Biochemist: The target is a DUF1905 domain-containing protein from Actinomycetes.

Target sequence: MEEKKFTAKLETTADDGAWTYITWPESAEFFGTRKSVKVAGTIDGQEFKTSFLPMGGGVHMLPVKAAILSAIDKKAGDTVEVHLKERL

Starting nanobody, numbered sequentially like the target: QVQLVESGGGLVQAGGSLRLSCAASGYTRNIGIIGWFRQAPGKEREGVAAMGWRGSGTLYADSVKGRFTISRDKGKNTVYLQMDSLKPEDTATYYCAALIRIGRTTRVVQWGQGTQVTVSS

Folding the sequences together gives this model.
Amino acid sequence: MEEKKFTAKLETTADDGAWTYITWPESAEFFGTRKSVKVAGTIDGQEFKTSFLPMGGGVHMLPVKAAILSAIDKKAGDTVEVHLKERL
Amino acid sequence: QVQLVESGGGLVQAGGSLRLSCAASGYTRNIGIIGWFRQAPGKEREGVAAMGWRGSGTLYADSVKGRFTISRDKGKNTVYLQMDSLKPEDTATYYCAALIRIGRTTRVVQWGQGTQVTVSS
């Protein structure tokens, strides 16, 4: 897979901190699929390995674990840099 | 608008199983992601499992992997959470939630009312 960097805004499902996630409007075009895609990469330099989950309309969602948020000291509303390194 | 109604909660002994249902109604065509969350007394609400409404792919909290399975009936607007090998720490109110697309970049979250799961030792 071609490596890719992009910025995204952290979003949340609820004010009480249920899930924090990002979306990527160009994702289906980049991946060539509307199915889930497992990837490895970094968010603000913090490593992750998880799946982009399709949400329709050519967009995928990526949940961001609390451990990553703590390490980068960010929350919903903040912008992060995503670096996709490998499609698994 | 979308309405979500959970059912299937109850009291069960440790090691037992329960199956939760979430019936979605209204304008469900724009649901992107649907999932299950839970909140135990005195704790923050946490994500349990999620799946794409129309696509493949599931996500699970580490604490439930291998024990819980999220699924959806093809042709029905009902999502299930199969909970096996239940533990007392799984005791919580379980909520269904949908991440609904509005256009390309706007999203809203619709919550259900919750259903109680109590696991006794």

Structural biologist: All structures and effects on binding here are computed, judged from a model of the interface rather than measured.

Biochemist: What happens with tyrosine in place of the binder's Ile33?

Structural biologist: Predicted affinity is far lower. Ile33, in CDR1, rests against the target's Leu53, Met55 and Met61, and with tyrosine the model cannot place the binder reliably. That hydrophobic patch probably lacks room for the ring.

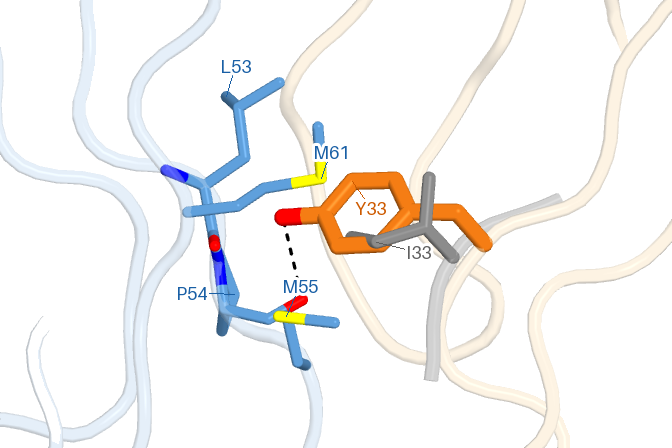
Tyrosine in place of Ile33 near target Leu53, Met55 and Met61, with the old side chain gray, the new one orange and target residues blue. Each close-up shows one of several predicted models, with close polar atoms joined by dashes; some don't hold up in repeat predictions, and the text doesn't count them.

Biochemist: How about arginine in place of Ser56 and leucine in place of Val109?

Structural biologist: That comes out far behind in the prediction, with no dependable binding mode. Ser56 in CDR2 skims the target's Lys35, Ser36 and Pro54, while Val109 in CDR3 touches its Thr13. Repulsion from Lys35 or crowding at Thr13 could be responsible.

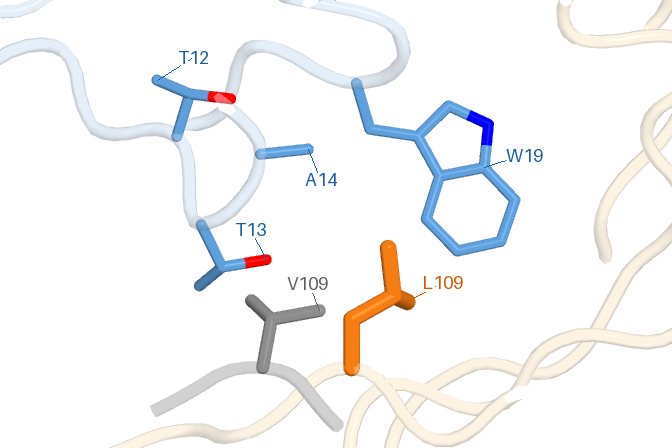
Leucine in place of Val109, with target Thr13, Ala14 and Trp19.

Biochemist: And lysine in place of Gly32, with isoleucine in place of Leu99?

Structural biologist: The pair is predicted to be strongly deleterious, and the docking becomes uncertain. Gly32 in CDR1 grazes the target's Pro54 and Met55; Leu99 in CDR3 meets its Tyr21 and Met55. Either the long lysine or the shifted branch point may fit poorly.

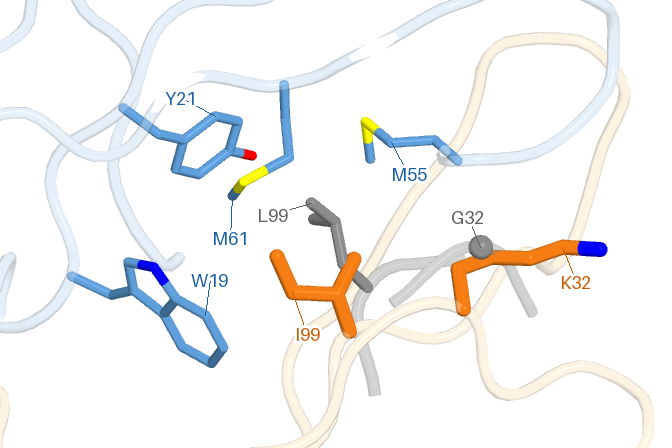
Isoleucine in place of Leu99 and lysine in place of Gly32, with target Trp19, Tyr21 and Met55.

Biochemist: What about alanine in place of both Val108 and Val109?

Structural biologist: It comes out ahead in the prediction and becomes the baseline. In CDR3, position 108 has no consistent target contact either way, and Ala109 still touches Thr13. The binder's Ser56 gains contact with Lys35 and a hydrogen bond to the Ser36 backbone. Its Ala97 reaches Trp19, while Phe37 loses Ala18 and Ala50 loses Trp19. Smaller side chains may let the binder settle differently, though neither mutation can be credited alone.

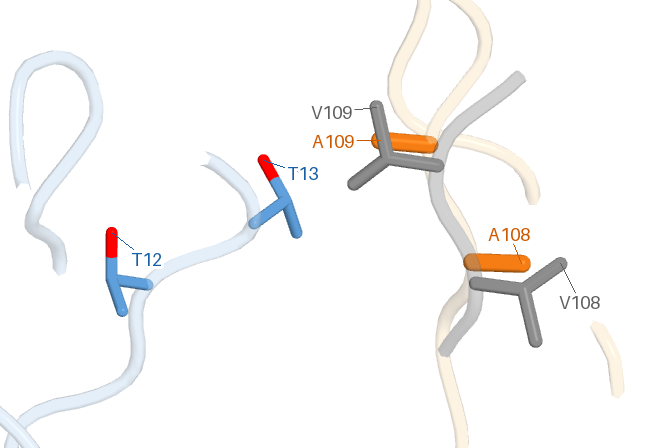
Alanine in place of Val108 and Val109, with target Thr12 and Thr13.

Biochemist: What does proline in place of Ile33 do, alongside asparagine in place of Gly57?

Structural biologist: Predicted affinity drops steeply. Proline keeps isoleucine's partners on the target: Trp19, Leu53, Met55 and Met61. Asn57 in CDR2 contacts Ser36 and hydrogen-bonds to Ser51, where glycine only brushed Ser36 and Leu53. But the binder's Ser56 loses its hold on Lys35 and Ser36, and the two chains' Lys65 residues come close, pairing like charges.

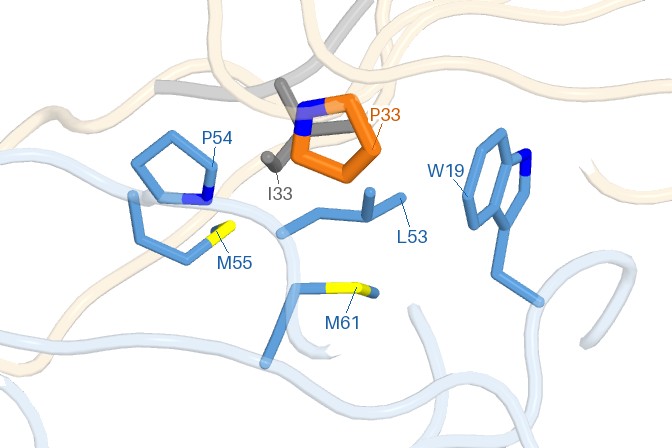
Proline in place of Ile33, with target Trp19, Leu53, Met55 and Met61.

Biochemist: And methionine in place of Leu99 alone?

Structural biologist: It comes out behind in the prediction. Methionine touches the same target residues, Trp19, Tyr21 and Met55, although the binder's Arg101 loses contact with Met55. Leucine's particular shape seems to matter beyond its hydrophobicity.

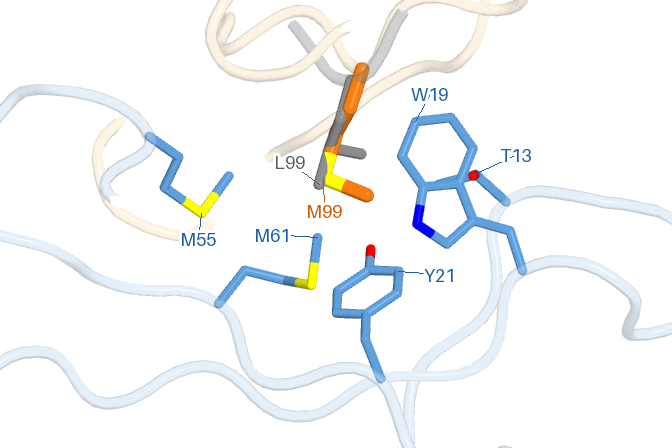
Methionine in place of Leu99, with target Trp19, Tyr21 and Met55.

Biochemist: How does tyrosine in place of Thr58 fare, with threonine in place of Leu99?

Structural biologist: Predicted affinity is much lower, and no convincing complex forms. Thr58 in CDR2 only grazes the target's Leu53. Threonine at 99 is short and polar for the Trp19, Tyr21 and Met55 patch, a plausible cause, though the tyrosine may contribute.

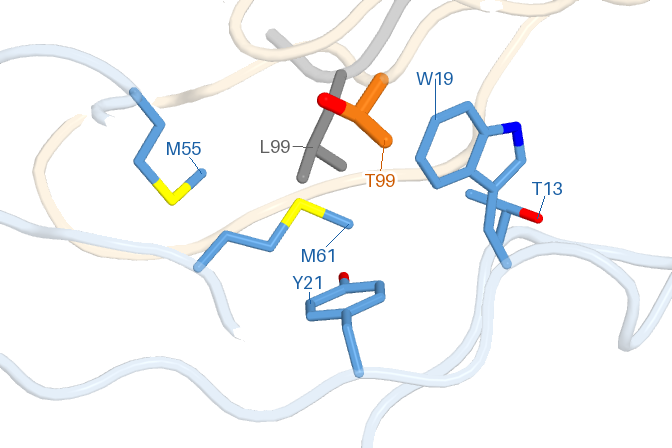
Threonine in place of Leu99, with target Trp19, Tyr21 and Met55.

Biochemist: What about methionine in place of Gly52?

Structural biologist: It is predicted to be highly deleterious, leaving the binder's position unresolved. This CDR2 glycine lies just within reach of the target's Leu53 and Pro54, so a long side chain probably has nowhere to go.

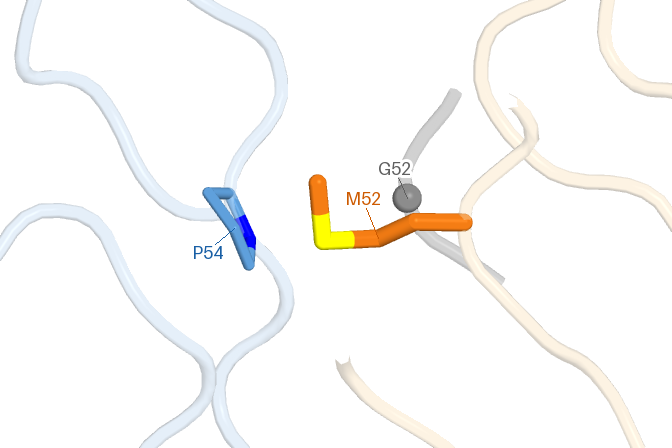
Methionine in place of Gly52, with target Pro54.

Biochemist: Suppose we have aspartate in place of Ala97 and glutamate in place of Arg101?

Structural biologist: That falls far behind in the prediction, without a trustworthy pose. In CDR3, Ala97 touches the target's Trp19, and Arg101 lies along its Met55 and Gly56. Neither site offers a positive partner, so either acid could be costly.

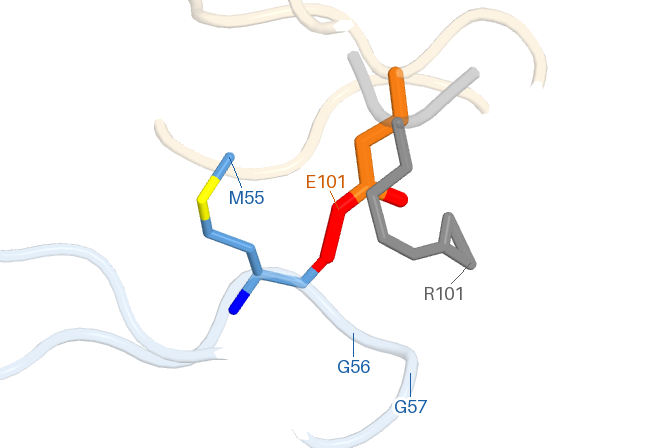
Glutamate in place of Arg101, with target Met55 and Gly56.

Biochemist: And proline in place of Gly57, with valine in place of Arg104?

Structural biologist: Predicted affinity is again far lower, and the arrangement uncertain. Gly57 merely skims the target's Ser36 and Leu53, and Arg104 in CDR3 has no persistent partner. The contacts explain little; proline may distort CDR2.

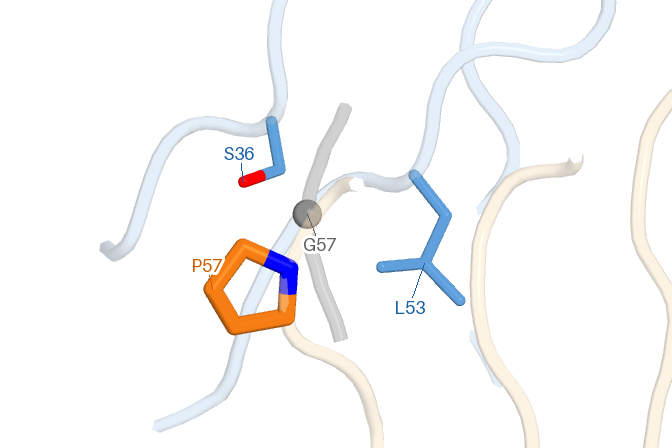
Proline in place of Gly57, with target Ser36 and Leu53.

Biochemist: What happens with glutamate in place of Ser56?

Structural biologist: It is predicted to be beneficial and joins the two alanines in the baseline. Serine touched the target's Lys35 and Pro54 and hydrogen-bonded to the Ser36 backbone. Glutamate keeps Pro54 and bonds to Ser36 backbone to backbone. A negative charge may suit the nearby Arg34 and Lys35, but no salt bridge to them appears. Meanwhile, the binder's Leu59 loses Ser51, and its Asp62 loses a salt bridge to the target's Lys65.

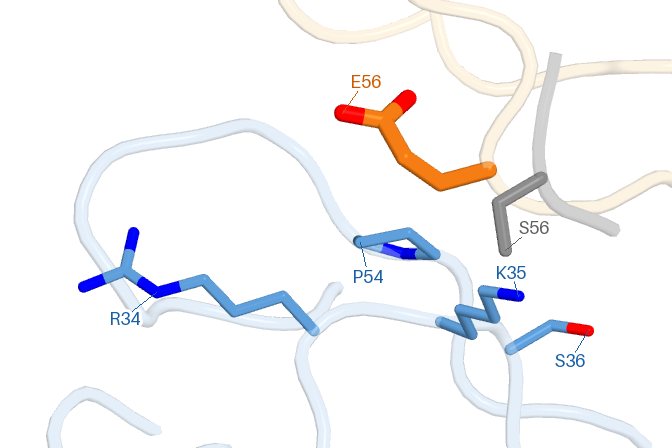
Glutamate in place of Ser56, with target Arg34, Lys35, Ser36 and Pro54.

Biochemist: How about arginine in place of Gly52 and serine in place of Arg107?

Structural biologist: The variant comes out far behind in the prediction and cannot be docked with confidence. Arginine adds bulk beside the target's Pro54. Serine is probably too short to replace CDR3's Arg107, which hydrogen-bonds to Thr23 and lies against Met55. Either might be enough.

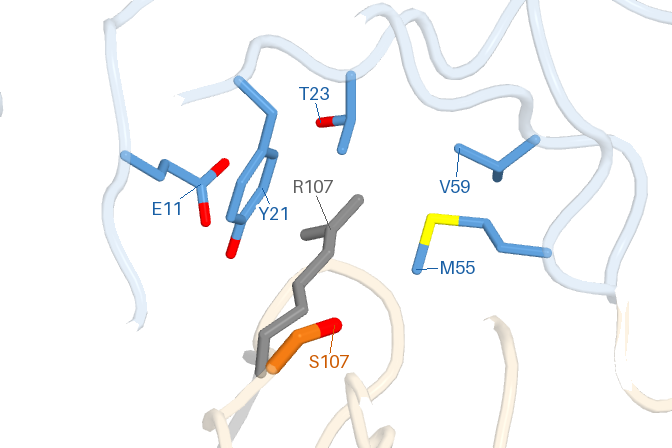
Serine in place of Arg107, laid onto the earlier design's pose, with target Glu11, Thr23 and Met55.

Biochemist: And alanine in place of Ile33, with proline in place of Gly52?

Structural biologist: Predicted affinity is lower. Alanine only grazes the target's Trp19 and Met55, giving up Leu53 and Met61. Proline adds contact with Leu53 and Pro54, and the Asp62 salt bridge returns, but the binder's Glu56 loses Pro54 and alters its bond to Ser36. The underfilled patch at 33 may outweigh the gains.

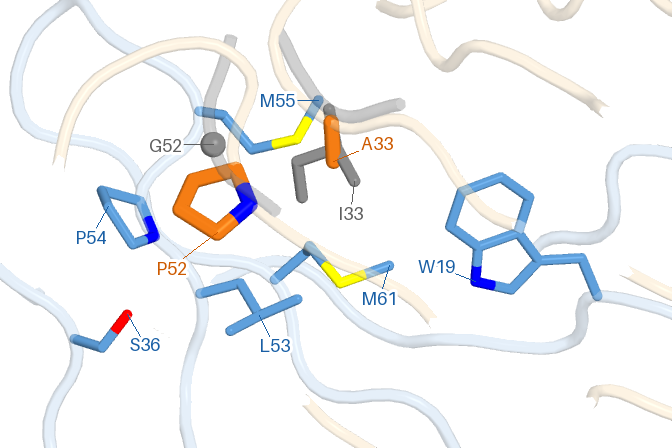
Alanine in place of Ile33 and proline in place of Gly52, with target Trp19, Leu53, Pro54 and Met55.

Biochemist: What about aspartate in place of Gly57 and isoleucine in place of Arg101?

Structural biologist: Together they are predicted to be strongly deleterious. Asp57 reaches the target's Ser36 and hydrogen-bonds to Ser51, but Glu56 loses its backbone pairing with Ser36. Ile101 keeps Met55 and loses Gly56, while the binder's Ile33 loses Met55. As with asparagine, a side chain at 57 may unsettle its neighbor, though that mutation is not isolated.

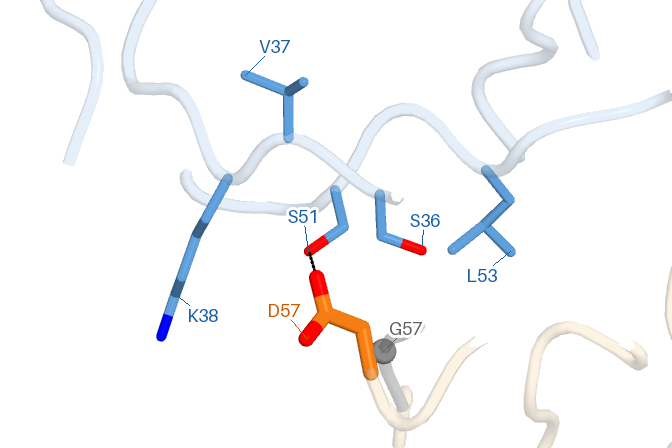
Aspartate in place of Gly57, the old binder laid onto the new pose, with target Ser36, Ser51 and Leu53.

Biochemist: And tyrosine in place of both Leu59 and Arg101?

Structural biologist: Predicted affinity falls sharply. Leu59 in CDR2 touches the target's Leu53 and Pro63; tyrosine trades Leu53 for Lys65. Tyr101 retains Met55 but not Gly56, and the framework's Trp111 loses Ala14 and a hydrogen bond to the Thr13 backbone. The rings may shift the whole binder.

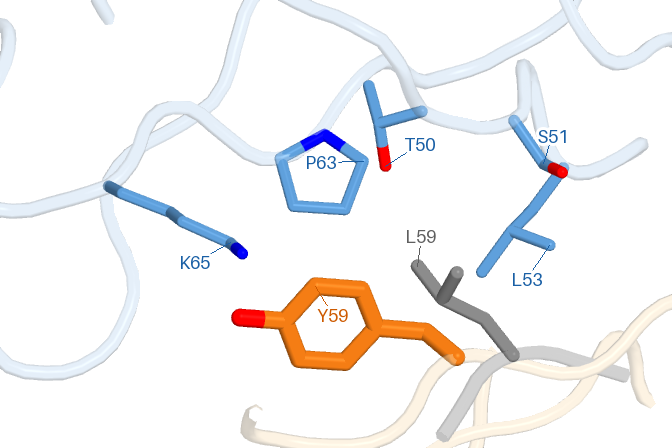
Tyrosine in place of Leu59, with target Leu53, Pro63 and Lys65.

Biochemist: How does serine in place of Gly52 fare, with alanine in place of Gly55?

Structural biologist: The pair comes out ahead in the prediction and is carried into the baseline. Gly52 only brushed the target's Pro54, whereas serine sits against it and hydrogen-bonds to its backbone. Ala55, also in CDR2, touches Pro54 where glycine had no stable contact. Glu56 gives up Pro54, and the Asp62 salt bridge to Lys65 returns. Small additions seem to fit here, though their separate contributions are unknown.

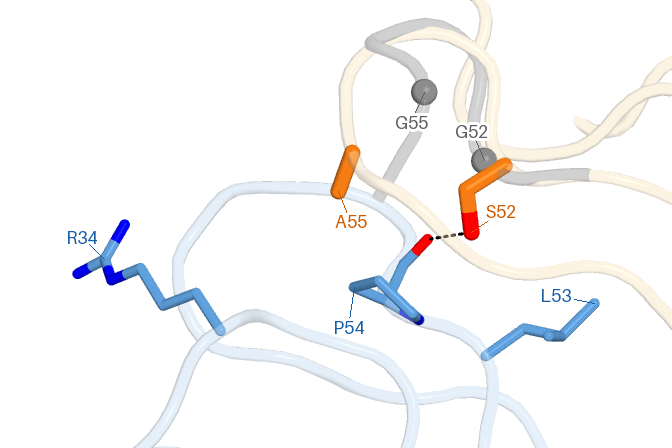
Serine in place of Gly52 and alanine in place of Gly55, with target Leu53 and Pro54.

Biochemist: What about asparagine in place of Leu59 and tryptophan in place of Ala98?

Structural biologist: That is predicted to be highly deleterious. Asn59 keeps the target's Leu53 and hydrogen-bonds to Thr50 and the Ser51 backbone, but loses Pro63. In CDR3, Ala98 grazed Trp19, while tryptophan finds no steady partner. Leu99 also loses Trp19, and Glu56 its backbone pairing. The new hydrogen bonds apparently do not compensate.

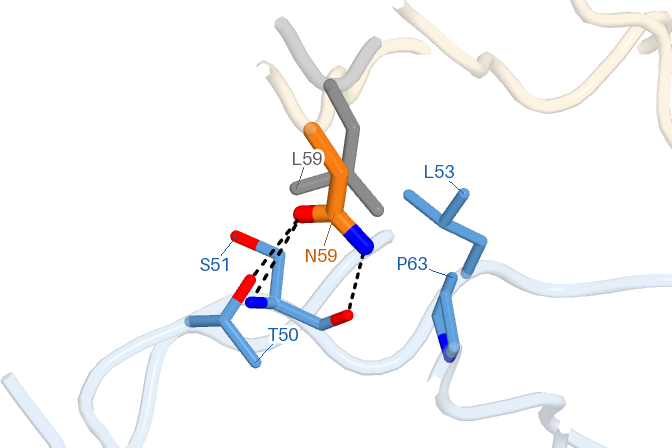
Asparagine in place of Leu59, with target Thr50, Ser51, Leu53 and Pro63.

Biochemist: And phenylalanine in place of Leu59?

Structural biologist: Predicted affinity is lower. Like tyrosine, it touches the target's Pro63 and Lys65, abandoning Ser51 and Leu53. Ala97 and Leu99 lose Trp19, although Ala50 gains it, and Glu56 loses its backbone pairing. A flat ring seems to fit less well than leucine.

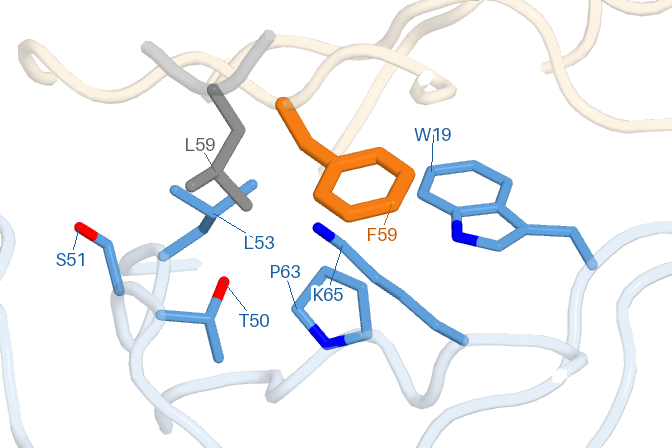
Phenylalanine in place of Leu59, with target Ser51, Leu53, Pro63 and Lys65.

Biochemist: Which design is best overall?

Structural biologist: The one carrying Ser52, Ala55, Glu56, Ala108 and Ala109. It comes out far ahead of the start in the prediction, with a confidently modelled interface.

Its sequence: QVQLVESGGGLVQAGGSLRLSCAASGYTRNIGIIGWFRQAPGKEREGVAAMSWRAEGTLYADSVKGRFTISRDKGKNTVYLQMDSLKPEDTATYYCAALIRIGRTTRAAQWGQGTQVTVSS

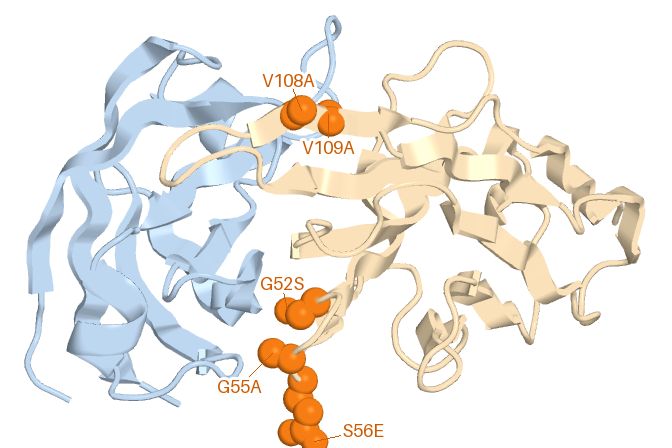
The final complex, target pale blue and binder pale orange, with side chains that differ from the start as orange spheres.

Biochemist: So what does this target want from a binder?

Structural biologist: The predictions favor medium, branched hydrophobic side chains at the core: Ile33 and Leu99 against the target's Trp19 and Met55, and Leu59 against Leu53 and Pro63. They favor small residues at binder positions 52 and 55 beside Pro54, glutamate at 56 beside Ser36, and alanines at 108 and 109, near Thr13.

Around that core, the binder's Arg101 hydrogen-bonds to the Met55 backbone, and Trp111 to the Thr13 backbone. Its Arg107, Arg45 and Asp62 form salt bridges with the target's Glu11, Asp16 and Lys65, respectively. None of these binder residues is varied alone, so their importance is inferred.

The predictions argue against rings at 33 or 59, long side chains at 52 and replacing Leu99. Replacing Gly57 or Arg101 also looks risky, though that evidence comes only from paired mutations.